Sixteen Mutants Against a Monooxygenase: An Antibody Fv, Swap by Swap

Our target is an antibiotic biosynthesis monooxygenase from a Betaproteobacteria bacterium, and the sequence may be one domain of it: MIIFSLSVVVPKSRRGDLLHTVGALLGPTRVVPGCTGCRLYTDYENLNAFTLVEEWTSQAALDQHLASDAYKTLVGAIELSAEPPRVQFDTVAERAGLEVFAAARR

The binder is an antibody Fv, a VH paired with a VL, with residues counted straight along each chain: VH: EVQLQQSGPELVRPGASMKISCKASGYTLTSNEMNWVKQSHGKNLEWIGLILTDFGFTSYNQKFKGKATLTVDKSSSTAYMELLSLTSEDSAVYYCARLVFDYYTDSSSFYWGQGTTLTVSS VL: QAVVTQESALTTSPGETVTLTCRSSTGAITDDTGVNWVQEKPDHLFTGLIGGDNNRAPGVPARFSGSLIGDKAALTITGAQTEDEAIYFCALFIALKWVFGGGTKLTVL

In silico complex, binder last:
Amino acid sequence: MIIFSLSVVVPKSRRGDLLHTVGALLGPTRVVPGCTGCRLYTDYENLNAFTLVEEWTSQAALDQHLASDAYKTLVGAIELSAEPPRVQFDTVAERAGLEVFAAARR
Amino acid sequence: EVQLQQSGPELVRPGASMKISCKASGYTLTSNEMNWVKQSHGKNLEWIGLILTDFGFTSYNQKFKGKATLTVDKSSSTAYMELLSLTSEDSAVYYCARLVFDYYTDSSSFYWGQGTTLTVSS
Amino acid sequence: QAVVTQESALTTSPGETVTLTCRSSTGAITDDTGVNWVQEKPDHLFTGLIGGDNNRAPGVPARFSGSLIGDKAALTITGAQTEDEAIYFCALFIALKWVFGGGTKLTVL
Repeated sequence: MIIFSLSVVVPKSRRGDLLHTVGALLGPTRVVPGCTGCRLYTDYENLNAFTLVEEWTSQAALDQHLASDAYKTLVGAIELSAEPPRVQFDTVAERAGLEVFAAARR
Repeated sequence: EVQLQQSGPELVRPGASMKISCKASGYTLTSNEMNWVKQSHGKNLEWIGLILTDFGFTSYNQKFKGKATLTVDKSSSTAYMELLSLTSEDSAVYYCARLVFDYYTDSSSFYWGQGTTLTVSS
Repeated sequence: QAVVTQESALTTSPGETVTLTCRSSTGAITDDTGVNWVQEKPDHLFTGLIGGDNNRAPGVPARFSGSLIGDKAALTITGAQTEDEAIYFCALFIALKWVFGGGTKLTVL
């Protein structure tokens, strides 16, 4: 499993266009084979900061997505960032859920 | 100071293709949004498209997709617009317009080239 | 496709305050919409006036200001001068594309 994260900070005057453009990518991305999640977040402490998080079953599925029309939208968002964007690709070694809280009780 | 120098006026035949150049001075194109605008007879401005130089991102007015192609040569600080399959309706003045954006102050301004007159003969 | 609408012509006098407006077909113009104002003087002389969060470009006289009025963007010239006679365009950045209005011809008599 691969997690792709893209964080950008945009000027207030570009915020509406960024949200519309990246927001429109979310639905189409969720139906791509190998995508297990796609969400756009706003930073509570900075309304101009946004993070796109995508989850992929394999590197091959992610690579195919990045070679698609989604590339232009992602590059456009990167180019609009007021600060250097943060781009991360994380390979998930282990994933745990609510059971972690049950284990911590003891 | 930003200055934009466009190529000179052109007289072309229908069906031809042509390329307009826009050379930037005072700045390199590697940090700029370059726009292209058509002004037909009268006052109308039509935005054709833009190119961002860092990753080569392009965005076009749907009306000009297939008509216009935007490129940049970073080594010469020159942007280009190629127009294909010219007709008399393409006769106009074409401008390059650089958007300079200051993200810290959230301010921006367009800096305009002198224009390139294109005449497509009948 | 978005359409940007401006008054076709306005007339004012030296010393008067005049306001030009700009409307988007896609909805109200808000503070997170990029609005640029551009002046065209004779001989195709284009000058960027206002951009970003309604900020004046360097060297633009203080009599020019940008604002929001209701659901529209506005350019106000406080104390118009005869050299302000020009065509004024607004441009909006929508879905990674610029959309220019039809322009307002301002006459100063």

Every structure and every binding outcome you hear about today is calculated by computer; none has been measured.

1. Within the binder, the combined VH L29→S, VH E33→Y and VL A95→N change is predicted to decrease affinity for the target by a large margin. The starting design stays as the running best. Before the swaps, L29 in CDR-H1 has no steady target contact, while its neighbor E33 forms a salt bridge with target R14. In CDR-L3, the backbone of A95 hydrogen-bonds to target D17. The mutant's modelled placement is too uncertain to read new contacts from. One likely factor is that tyrosine has no negative charge to offer R14, but the three swaps share the result.

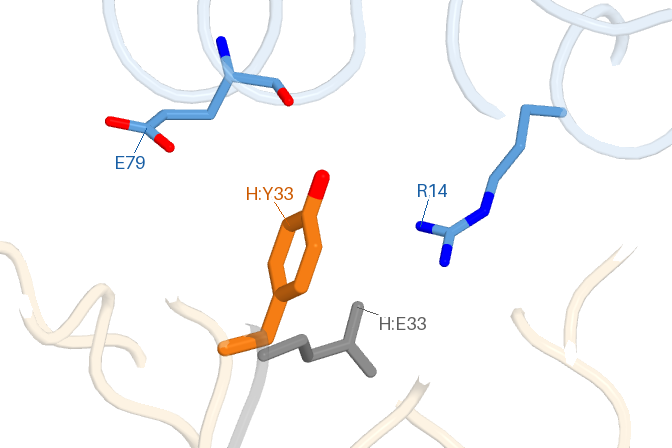
VH E33→Y laid onto the earlier design's pose, near target R14 and E79, with the old side chain gray, the new one orange and the target's residues blue. Throughout, dashed lines are the polar contacts of just the one model drawn; the description keeps to bonds found in a majority of the models.

2. The thing to know about VH F101→L with VL D32→H is that the pair is predicted to weaken the interaction with the target, so the running best is unchanged. F101, in CDR-H3, lies against target P11 and R14. D32, in CDR-L1, touches target R15 and G16, and pairs backbone to backbone with G16. Again the mutant's pose can't be trusted in detail. Perhaps histidine, without aspartate's full negative charge, suits the neighborhood of R15 less well. We can't separate the two swaps.

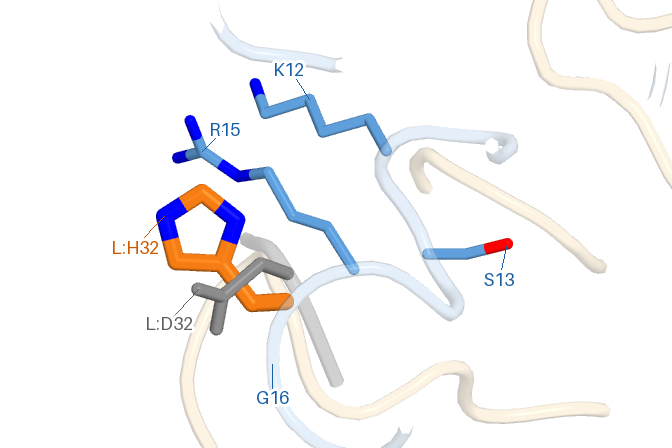
VL D32→H, with target K12, S13, R15 and G16.

3. Scoring VL A95→G suggests better binding to the target than the running best. This swap stands alone, so the predicted gain belongs to it, and we carry it forward. The position is in CDR-L3, and its backbone hydrogen bond to target D17 is there before and after. The listed contacts therefore don't explain the improvement. All we can say is that glycine is smaller and keeps the bond.

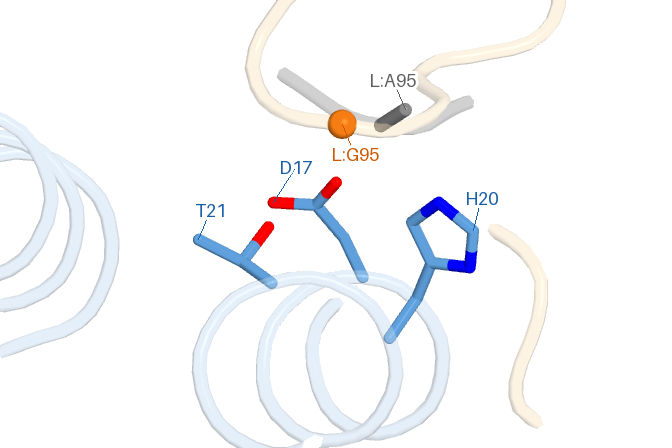
VL A95→G, with target D17, H20 and T21.

4. If this binder is edited by VH L99→A, VL G34→Y and VL L96→N together, it is predicted to bind the target much less strongly, and the running best holds. L99, in CDR-H3, only grazes target R14. G34, in CDR-L1, shares a backbone-to-backbone hydrogen bond with target S13. L96, in CDR-L3, has a backbone hydrogen bond to D17 and rests its side chain on T21. The model gives no dependable pose for the mutant. Asparagine may simply be too polar to replace leucine's greasy surface, though any of the three could be at fault.

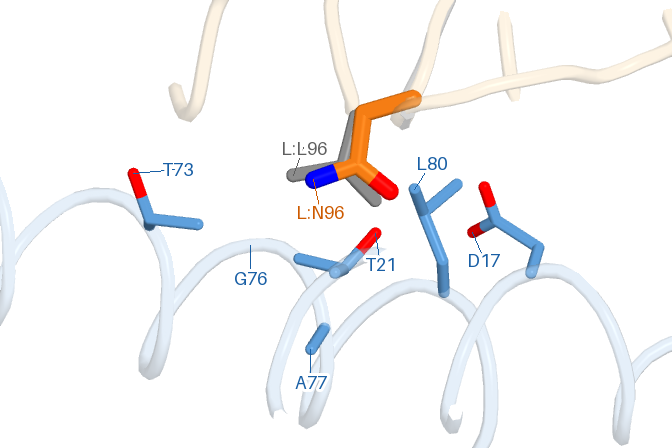
VL L96→N laid onto the earlier design's pose, with target D17, T21, T73, G76, A77 and L80.

5. Within the binder, the paired VH D54→K and VH F55→R change is predicted to increase affinity for the target. Both swaps join the running best. They sit side by side in CDR-H2, facing target E79. D54 starts with a backbone hydrogen bond to E79 but also puts a negative charge near a negative charge; K54 merely brushes E79. F55 gives up its contact with V75 and its own backbone bond to E79, and R55 forms a salt bridge with E79 instead. Positive charge plausibly suits this spot better, though the pair shares the credit.

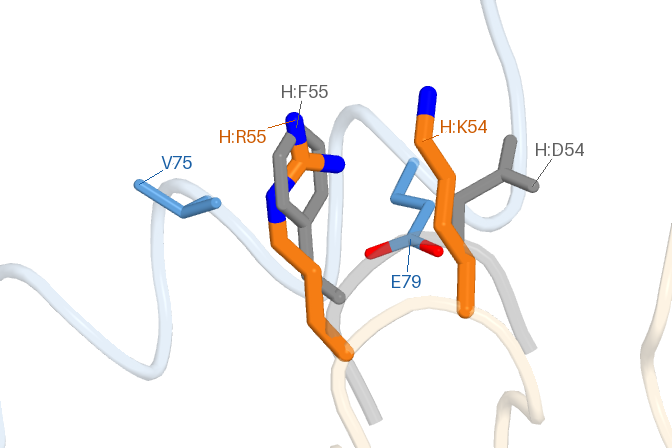
VH F55→R and D54→K, with target V75 and E79.

6. The thing to know about VH L29→S, now on its own, is that it is predicted to leave the interaction with the target about as it was. We don't carry it forward. Neither leucine nor serine at this CDR-H1 position makes a steady target contact, which fits the flat result. Elsewhere, VH D106 picks up a contact with target S13, with no clear effect on the prediction.

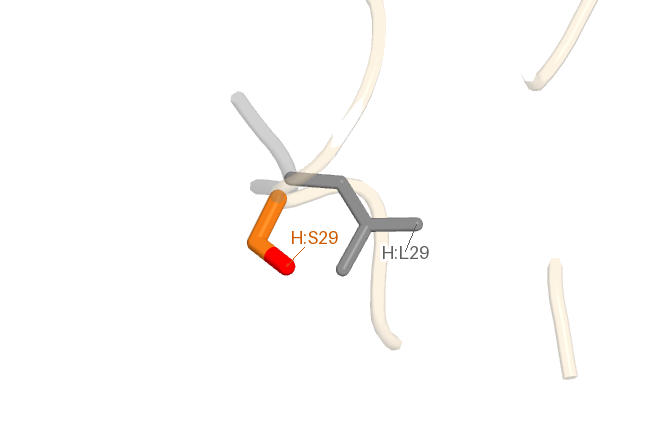
VH L29→S, where no target residue is close enough to be drawn.

7. Scoring VH L52→A, VH D106→K and VL F93→I together suggests poorer binding to the target, so the running best stays. In CDR-H2, L52 touches target E79 and L80, and A52 keeps only E79. In CDR-H3, D106 lies on P11 and hydrogen-bonds with K12 and S13; K106 has no steady contact. In CDR-L3, F93 reaches R14, D17 and L80, and I93 loses L80. A new salt bridge from VL D31 to K12 doesn't rescue the score. Losing aspartate's hydrogen bonds is a reasonable suspect, but not a proven one.

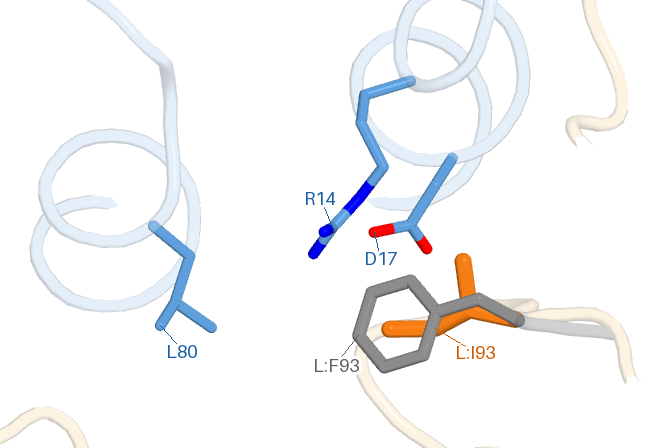
VL F93→I, with target R14, D17 and L80.

8. If this binder is edited by VL D31→S, VL G52→M and VL G95→K, it is predicted to bind the target far less strongly. None of the three is kept. D31, in CDR-L1, touches target K12 and forms a salt bridge with R15. G52, in CDR-L2, just grazes S13, and G95 keeps its backbone bond to D17. The mutant's pose is unreliable. Serine carries no charge to match those basic residues, which may be part of the loss.

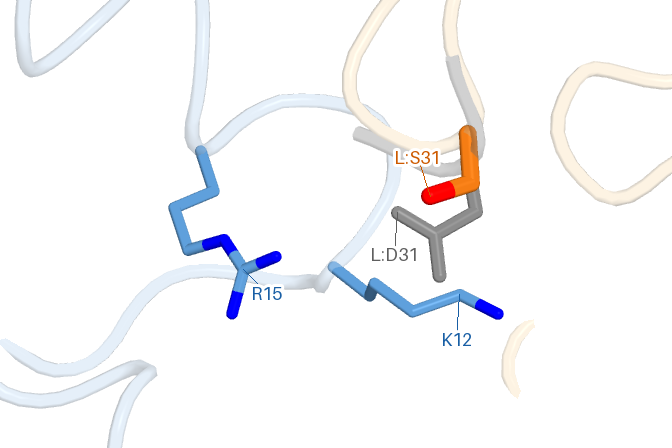
VL D31→S, with target K12 and R15.

9. Within the binder, the joint VH D106→F and VL G95→Y change is predicted to decrease affinity for the target sharply, and the running best is untouched. D106, in CDR-H3, hydrogen-bonds to the backbones of target K12 and S13 and to the S13 side chain. G95, in CDR-L3, holds D17 through its backbone. We get no trustworthy view of the new contacts. Phenylalanine's side chain can't make aspartate's hydrogen bonds, so a loss there is plausible, alongside whatever the bulky tyrosine does.

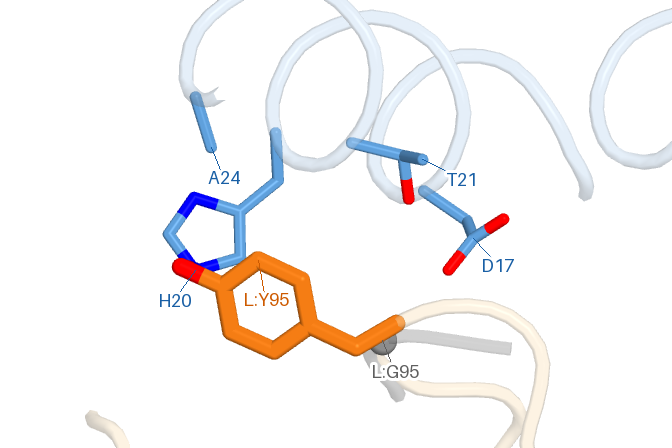
VL G95→Y, with target D17, H20, T21 and A24.

10. The thing to know about VH L50→K with VH R55→S is that the pair is predicted to weaken the interaction with the target severely. We stay with the running best. Both positions are in CDR-H2. L50 rests on target L80, and K50 finds no steady contact. R55 has its salt bridge with E79, while S55 only skims V75 and E79. VH E33 also loses its salt bridge with R14, and a few gained contacts elsewhere don't make up for it. Uncharged serine can't answer E79's charge, a likely contributor.

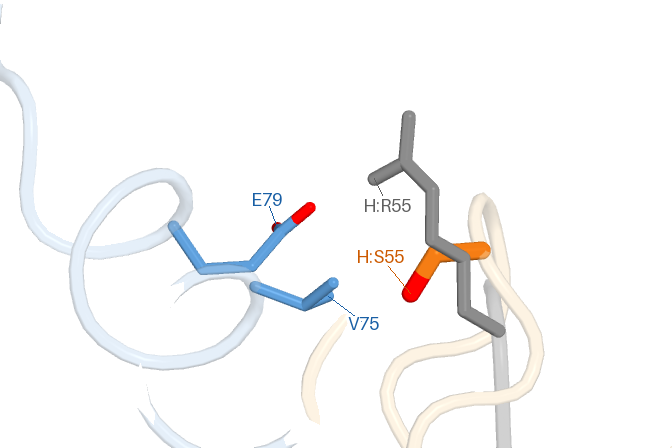
VH R55→S, with target V75 and E79.

11. Scoring VH S31→N, VH T53→P and VH F101→R together suggests better binding to the target, and all three join the running best. S31 in CDR-H1 and T53 in CDR-H2 have no steady target contact, before or after. In CDR-H3, F101 trades P11 and R14 for L80: R101 rests on L80 and its side chain hydrogen-bonds to L80's backbone. It also sits near R14, positive beside positive. The new hydrogen bond may outweigh that clash of charges, but the trio was only tested together.

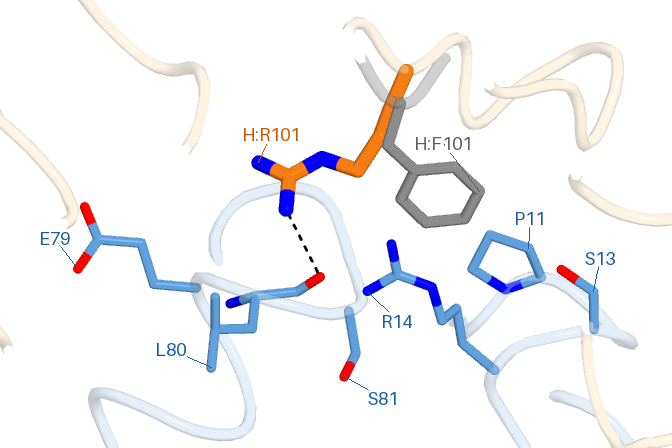
VH F101→R, with target P11, S13, R14, E79, L80 and S81.

12. If this binder is edited by VL T33→I, it is predicted to bind the target about as strongly, so the swap isn't adopted. Threonine at this CDR-L1 position makes slight contact with target S13; isoleucine makes slight contact with S13 and K12. With so little touching the target either way, a flat prediction is unsurprising.

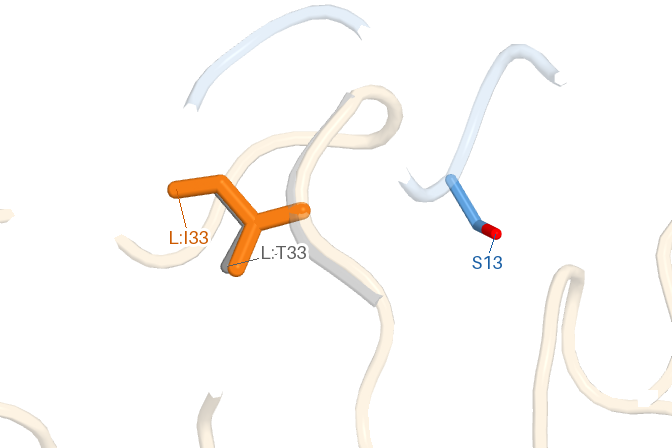
VL T33→I, with target S13.

13. Within the binder, the combined VH R55→F, VH R101→F and VL G95→A change is predicted to decrease affinity for the target by a large margin. The running best keeps all three residues. F55 regains V75, I78 and a backbone bond to E79 but gives up the salt bridge. F101 returns to P11 and R14 and gives up L80. A95 still holds D17 through its backbone. VH E33, L50 and F57 also lose contact with L80. Losing arginine's charge opposite E79 could matter, though the swaps aren't separated.

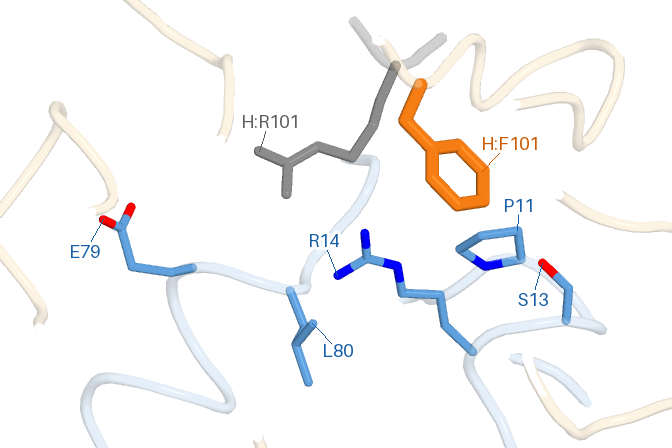
VH R101→F, with target P11, S13, R14, E79 and L80.

14. The thing to know about VL G52→T is that, alone, it is predicted to weaken the interaction with the target greatly. Glycine stays in the running best. This CDR-L2 position grazes target S13 as glycine and makes fuller contact as threonine. But VL D53 next door loses its salt bridge with K12, D32 loses G16 and F93 loses L80. A larger side chain may disturb its neighbors, costing more than it brings.

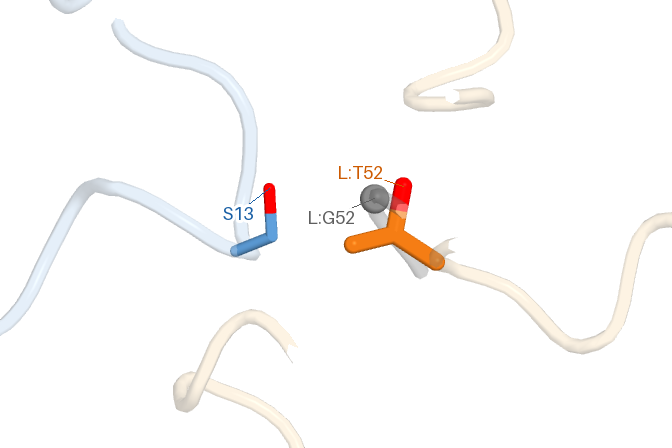
VL G52→T, with target S13.

15. Scoring VL D32→F, VL G95→R and VL L96→T together suggests much poorer binding to the target, and the running best stands. D32, in CDR-L1, now has a salt bridge with target R15 besides its backbone pairing with G16. In CDR-L3, G95 bonds to D17 through its backbone, and L96 lies against T21 and A77. The mutant's pose is not dependable. Phenylalanine has no charge for R15, one plausible cost among three swaps.

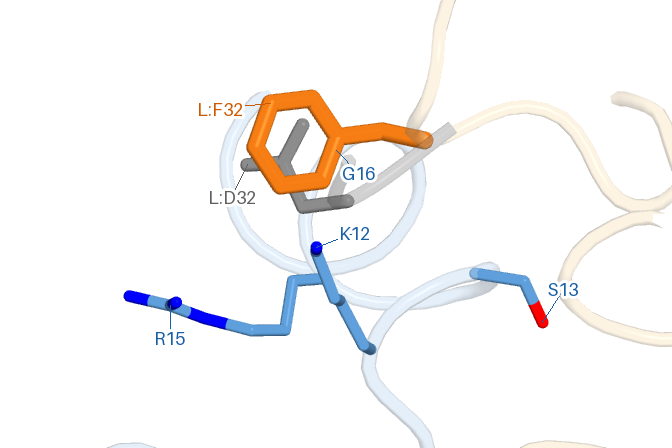
VL D32→F, with target K12, S13, R15 and G16.

16. If this binder is edited by VL T33→I and VL K97→Q, it is predicted to bind the target about as strongly, and neither swap is kept. I33 again only skims K12 and S13, and position 97 in CDR-L3 has no steady target contact with either residue. VL D31 loses its contact with K12, yet the prediction hardly moves.

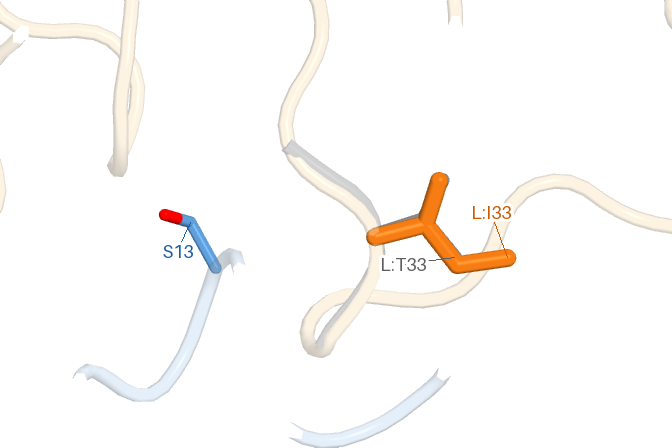
VL T33→I, with target S13.

So the overall best is the design from mutant 11. It carries VH S31→N, T53→P, D54→K, F55→R and F101→R, plus VL A95→G. It is predicted to bind far better than the start, with moderate confidence in its modelled interface: VH: EVQLQQSGPELVRPGASMKISCKASGYTLTNNEMNWVKQSHGKNLEWIGLILPKRGFTSYNQKFKGKATLTVDKSSSTAYMELLSLTSEDSAVYYCARLVRDYYTDSSSFYWGQGTTLTVSS VL: QAVVTQESALTTSPGETVTLTCRSSTGAITDDTGVNWVQEKPDHLFTGLIGGDNNRAPGVPARFSGSLIGDKAALTITGAQTEDEAIYFCALFIGLKWVFGGGTKLTVL

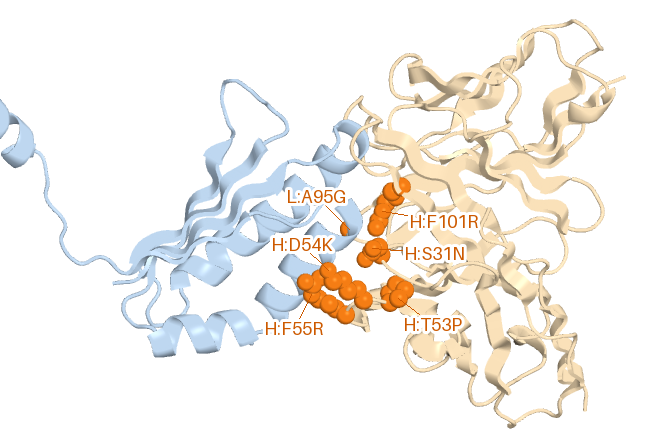
The whole final complex, target pale blue and binder pale orange, with the side chains that differ from the start as orange spheres.

What does this target want from a binder? The predictions favor matching its charges. Opposite target E79, they favor positive VH residues at 54 and 55; serine or phenylalanine at 55 came with large losses, always in company. Opposite K12 and R15, they favor keeping acids at VL 31, 32 and 53. VH D106 looks worth keeping for its hydrogen bonds to K12 and S13, since lysine and phenylalanine there both came with losses.

Around target L80, greasy VH L50 and L52 and VL F93 look useful, and VH R101 adds a hydrogen bond. VL L96 offers a greasy contact to T21 and A77. These roles were tested only in combinations, so hold them loosely.

The clearest single-swap lessons concern size. Glycine is favored at VL 95, where every larger residue tried later came with a large loss, and at VL 52, where threonine alone is costly. VH 29 and VL 33 tolerate the swaps tried, so expect little from them. Above all, avoid judging a swap by its own contacts only: check what its neighbors lose.